# A nanobody against the sulfur carrier protein ThiS

A loop glutamate stands out on this face of ThiS, a sulfur carrier protein from Bacteroidales. The starting nanobody meets it with arginine and tyrosine side chains, beside a hydrophobic patch of methionine, phenylalanine and valine.

Target: MVMTDVFFMYYVMKIEINGKEIVVEGDSITIGDLLSNCGIDGKGRAVAVGNRVVPKREWQEFIVEDGMKVTVIKAVCGG

Starting nanobody: DVQLQASGGGSVQAGGSLRLSCVASQNISDFAYMGWYRQVPGSQRERVALILDDSTRYAGSVEGRFTISRDNAKNSIYLQMNNLKPEDSAVYYCRAYDYGNYWGQGTQVTVSS

In silico complex, binder last:
Amino acid sequence: MVMTDVFFMYYVMKIEINGKEIVVEGDSITIGDLLSNCGIDGKGRAVAVGNRVVPKREWQEFIVEDGMKVTVIKAVCGG
Amino acid sequence: DVQLQASGGGSVQAGGSLRLSCVASQNISDFAYMGWYRQVPGSQRERVALILDDSTRYAGSVEGRFTISRDNAKNSIYLQMNNLKPEDSAVYYCRAYDYGNYWGQGTQVTVSS
Repeated sequence: MVMTDVFFMYYVMKIEINGKEIVVEGDSITIGDLLSNCGIDGKGRAVAVGNRVVPKREWQEFIVEDGMKVTVIKAVCGG
Repeated sequence: DVQLQASGGGSVQAGGSLRLSCVASQNISDFAYMGWYRQVPGSQRERVALILDDSTRYAGSVEGRFTISRDNAKNSIYLQMNNLKPEDSAVYYCRAYDYGNYWGQGTQVTVSS
């Protein structure tokens, strides 16, 4: 056993939220967990991954991976 | 059922090029994102490239040498592999994600020195 090192394989990913890069443990994360991890309240928000709007009912299923760009905006109606 | 068919593998000398193709049984615009992975026997499958809308991401070891692209009209994605190295030898798989993973059959790439 090396006195200073215990080494494990682990993954981190870099995900961009609203132009700001964050570091998240793992090789994937759901939108719901990503928002919770970042302390973002989902109420009244719309989320897009790239250019794809992901409905709130799908946030707990949609998988975000390393290098993806996530946009969180206030949901608005009409033009 | 979604089917993905990868092709275009083969043997080349180091420094050579190959172009992989992956044809889907449905419109690829229906998938949230797609990618290419590779696997050497005894190792985990690793992501080589990802395409989501107009965004692309690459493994650091292939950055600048490989290019992922898509052609919605042909229901296909591609991987252009330039300046190939022996460490690029692997079975290459295409993947589509849409609330579940769909994997193609592998296509072997062998790069000799």

All structures and binding effects here are computed, and none is measured. Numbering runs sequentially along each chain, without an antibody scheme.

The glutamate is target E65, which forms salt bridges with binder R47 and R95 and a hydrogen bond with binder Y33. Each mutant is made from, and compared with, the current lead, meaning the best design so far.

## CDR2 and the aromatic patch

For the L52Y mutant, predicted affinity rises relative to the starting design. In CDR2, leucine rests against target V49 and M68. Tyrosine keeps that packing, adds G50 and hydrogen-bonds to the K69 backbone, probably because its ring carries a hydroxyl beyond leucine's reach. This becomes the current lead.

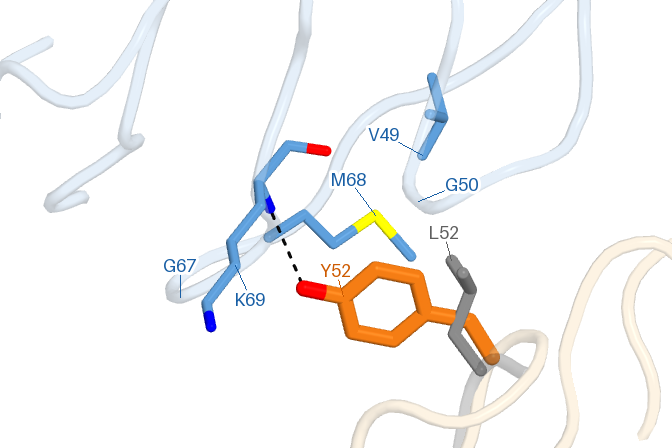
L52Y near target V49, G50, M68 and K69, with the old side chain gray, the new one orange and target residues blue. Here and below, any dashes link polar atoms that lie close in one sampled model; some don't hold up in repeat predictions, and the text doesn't count them.

Our model estimates that A32F with D53S diminishes binding. In CDR1, alanine touches target R52 and F62, while phenylalanine keeps only F62. In CDR2, serine retains aspartate's contacts with target N51, adding a hydrogen bond to its side chain and packing against G50. Binder R47 loses its bridge to E65. Neither swap can be blamed alone, and both are dropped.

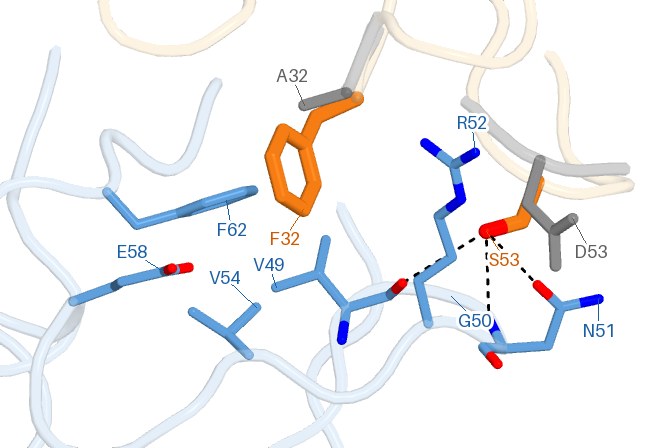
A32F and D53S near target G50, N51, R52 and F62.

Introducing Y52W sharply lowers predicted affinity, and the model finds no reliable pose. Tryptophan is bulkier and lacks the hydroxyl that reaches the target's K69 backbone, either of which could explain the loss.

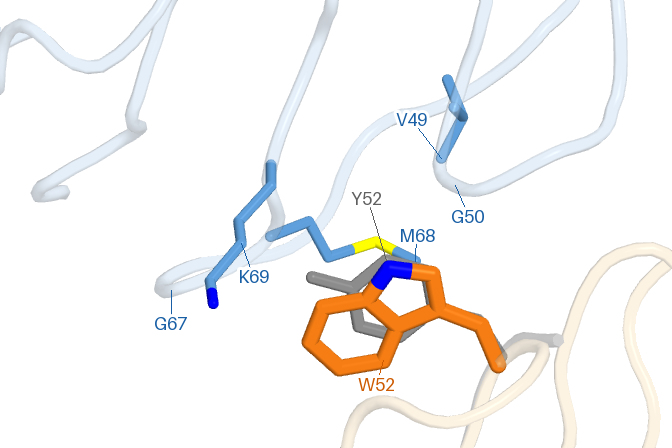
Y52W near target V49, G50, M68 and K69.

With A32Y and Y99L together, computed affinity rises. Y32 keeps alanine's contacts, adds target V54 and hydrogen-bonds to E58. In CDR3, L99 gives up tyrosine's bond to that same glutamate but still lies against E58, E61 and F62, so the hydrogen bond effectively passes between loops. The backbones of binder S29 and F31 also gain bonds to target R52, and binder L50 now touches E65. Both swaps enter the lead, their separate contributions unknown.

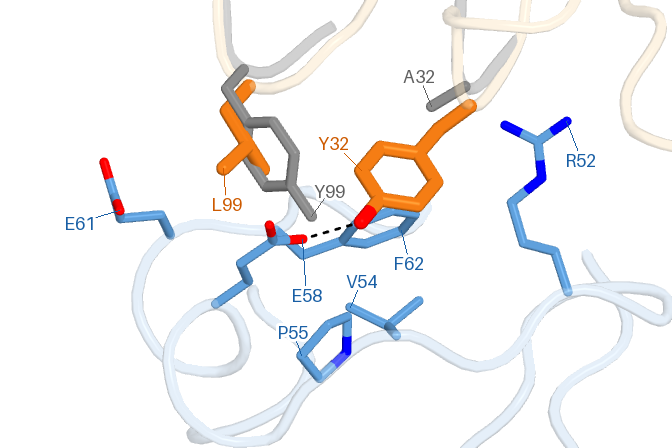
A32Y and Y99L near target R52, V54, E58, E61 and F62.

The model estimates that Y52W with L99F greatly weakens binding. W52 touches target G67 and M68 but loses V49, G50 and the K69 bond, while F99 adds V54 to leucine's contacts. Binder R57 gains a salt bridge to target D66, but the Y32–E58 and R47–D66 hydrogen bonds disappear, as does L50's packing on M68. Given its earlier result alone, tryptophan is the likelier cause.

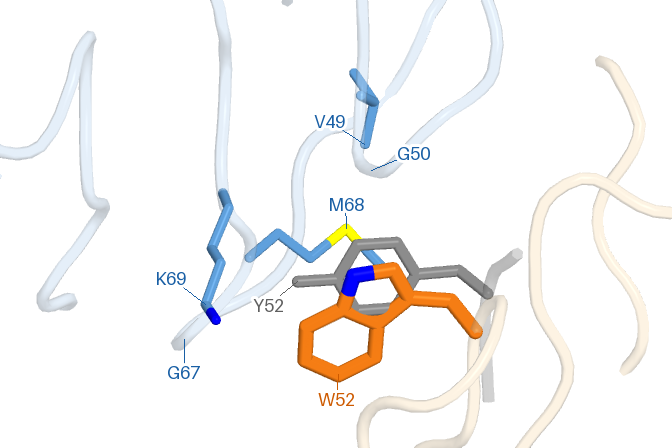
Y52W near target V49, G50, G67, M68 and K69.

## The center of the interface

Introducing Y33H and Y52F cuts predicted affinity steeply, leaving no dependable pose. In the lead, Y33 of CDR1 lies against target F62, E65 and M68 and hydrogen-bonds to E65 and the I63 backbone. Shorter histidine may not span these partners, and phenylalanine at 52 has no hydroxyl for K69.

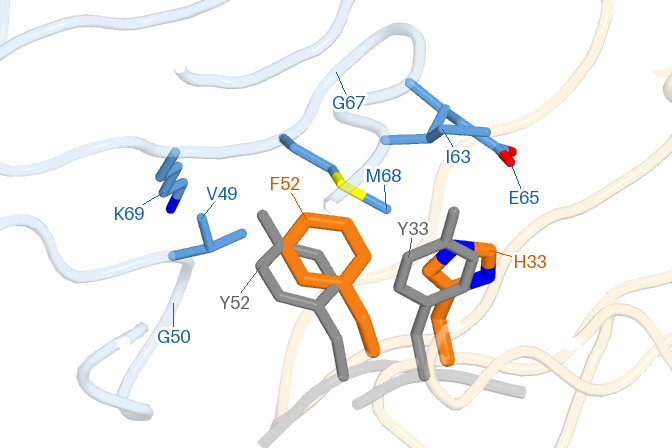
Y33H and Y52F near target V49, I63, E65, M68 and K69.

For the mutant carrying Y32L and Y33W, expected affinity falls far below the lead's, and its placement is uncertain. Leucine cannot hydrogen-bond to target E58, and tryptophan is unlikely to reproduce Y33's geometry at I63 and E65.

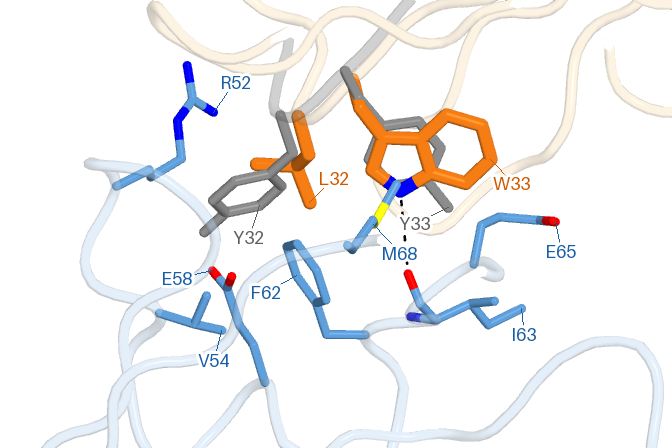
Y32L and Y33W near target E58, F62, I63 and E65.

Our model has D53N with Y97L strongly diminishing binding, without a convincing complex. Asparagine removes the charge beside target N51. In CDR3, leucine replaces a tyrosine that packs against target F62 and I63 and bonds to the E61 and I63 backbones. Losing that ring is a plausible cause, though the pair leaves it unproven.

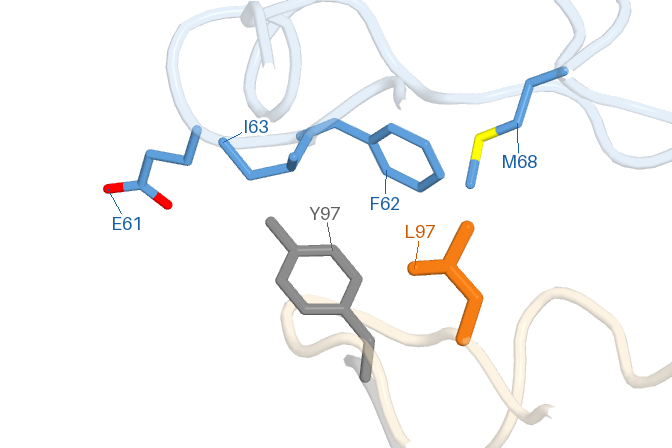
Y97L near target E61, F62 and I63.

## The rim of the site

Introducing T56P lowers predicted affinity. Neither residue at this CDR2 position touches the target consistently, so contacts offer no explanation. Proline may constrain the loop unfavorably.

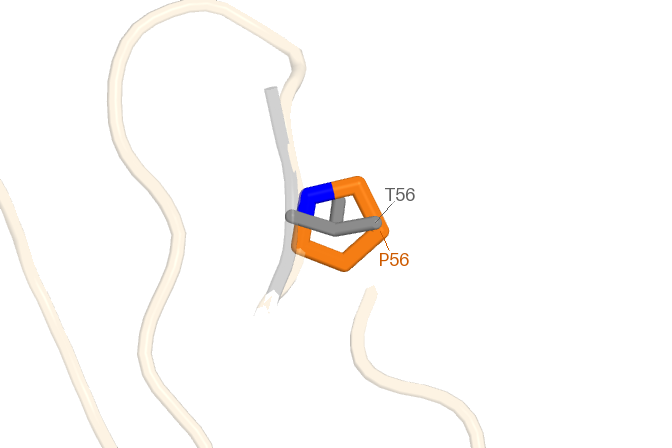
T56P, with no target residue close enough to draw.

With S29D and F31W, computed affinity drops heavily and no trustworthy pose emerges. Both CDR1 positions bind target R52 through their backbones. Although aspartate could in principle pair with arginine, the new charge or the larger ring may disturb the loop's shape.

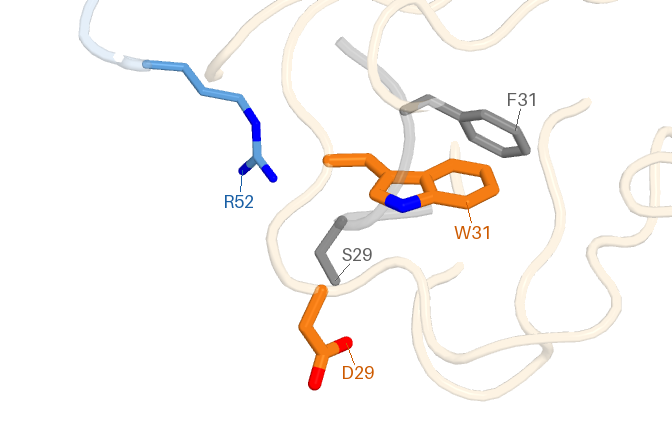
S29D and F31W near target R52.

The model estimates that F31G with L50E greatly reduces binding, and it cannot settle on a pose. Glycine may loosen CDR1 where it meets target R52. In CDR2, glutamate replaces a leucine lying against target M68 and E65, which would put like charges side by side.

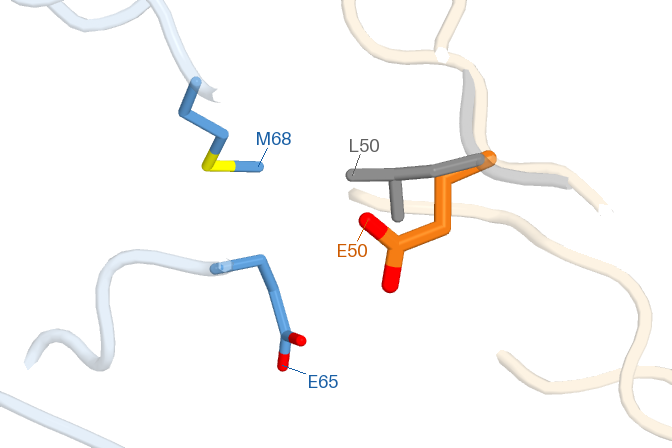
L50E near target E65 and M68, with the mutant laid onto the earlier design's pose.

Introducing S29I leaves predicted affinity about level. The backbone bond to target R52 survives, as fits a contact that needs no particular side chain. The lead keeps serine.

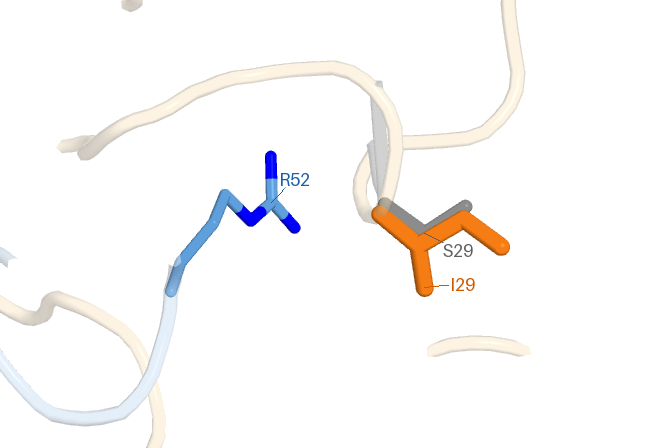
S29I near target R52.

## The loops around target G67 and N51

For the R57Y mutant, predicted affinity falls. In CDR2, arginine touches target G67 and hydrogen-bonds to its backbone. Tyrosine keeps only the packing, and binder R47 loses its bond to the D66 backbone, suggesting that the ring unsettles this edge.

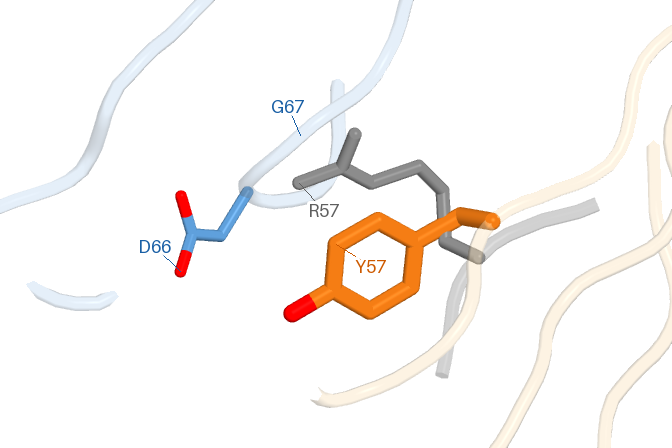
R57Y near target D66 and G67.

Our model estimates that R57N with R95W severely diminishes binding, with no credible pose. Asparagine shortens the side chain facing target G67. Tryptophan in CDR3 cannot replace R95's salt bridge to E65, which is probably the greater loss.

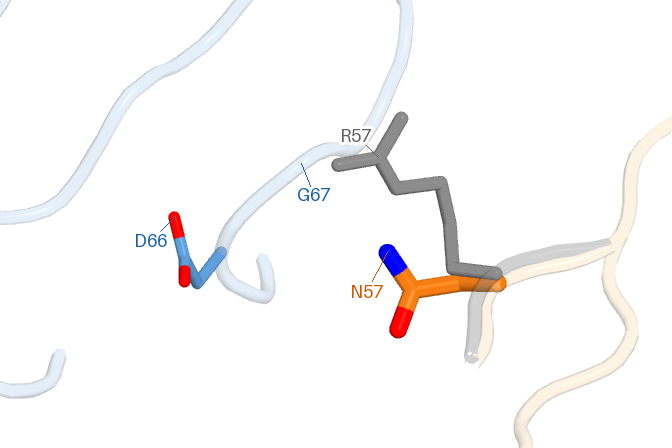
R57N near target D66 and G67, with the mutant laid onto the earlier design's pose.

Introducing D53S and R57V raises predicted affinity. Serine keeps the contacts with target N51, packs against G50 and adds hydrogen bonds to the N51 side chain and V49 backbone. Valine still touches G67 without arginine's hydrogen bond, so that bond appears dispensable. Both swaps enter the lead. D53S fared worse alongside A32F in an earlier background, so it cannot be credited alone.

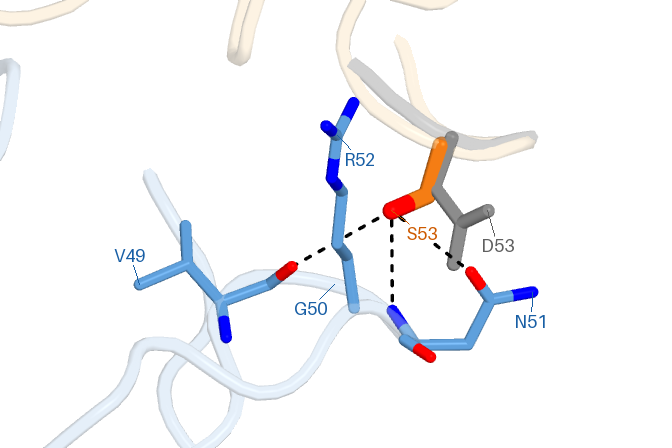
D53S near target V49, G50 and N51.

## CDR1 and the helix at target E58

For the Y32V mutant, modelled affinity falls steeply. Valine still touches target R52 and F62 but loses V54 and all contact with E58, including the hydrogen bond. This single swap suggests that tyrosine's reach and hydroxyl matter in this background, and the lead keeps it.

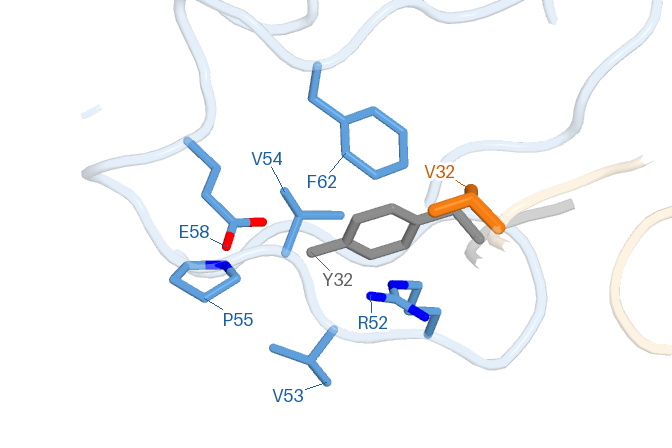
Y32V near target R52, V54, E58 and F62.

## What the target asks of a binder

The best design carries A32Y, L52Y, D53S, R57V and Y99L. Its predicted binding is far better than the start's, and its interface is modelled with confidence.

Final nanobody: DVQLQASGGGSVQAGGSLRLSCVASQNISDFYYMGWYRQVPGSQRERVALIYSDSTVYAGSVEGRFTISRDNAKNSIYLQMNNLKPEDSAVYYCRAYDLGNYWGQGTQVTVSS

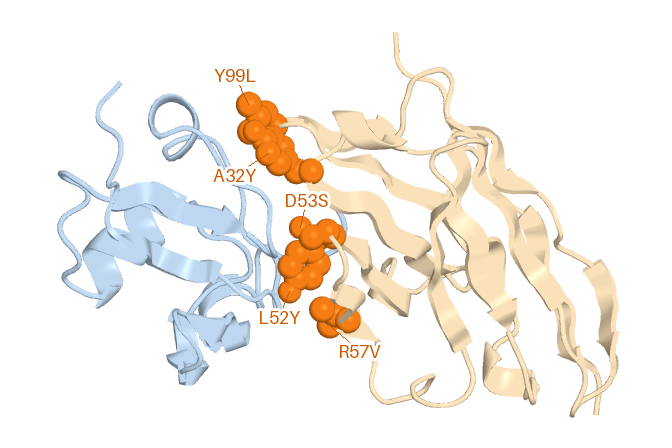
The final complex, with the target pale blue, the binder pale orange and side chains that differ from the start as orange spheres.

The predictions favor tyrosines that both pack and hydrogen-bond. Binder Y52 covers target V49 and M68 while reaching the K69 backbone, and Y32 lies against V54 and F62 while bonding to E58. These have support from single swaps. Y33 and Y97, which engage the target backbone around I63, also look worth keeping, though they were changed only in pairs.

Around target E65, the modelled interface favors arginines at binder 47 and 95 and an uncharged leucine at 50. Serine at 53 with valine at 57 suits the edges by target N51 and G67, and leucine serves at 99 when Y32 bonds to E58. Binder 29 and 31 contribute backbone bonds, and 29 tolerates isoleucine.

The predictions argue against tryptophan at 52, valine at 32, proline at 56 and tyrosine at 57. More tentatively, they disfavor an acidic side chain beside target E65 or the loss of R95's salt bridge.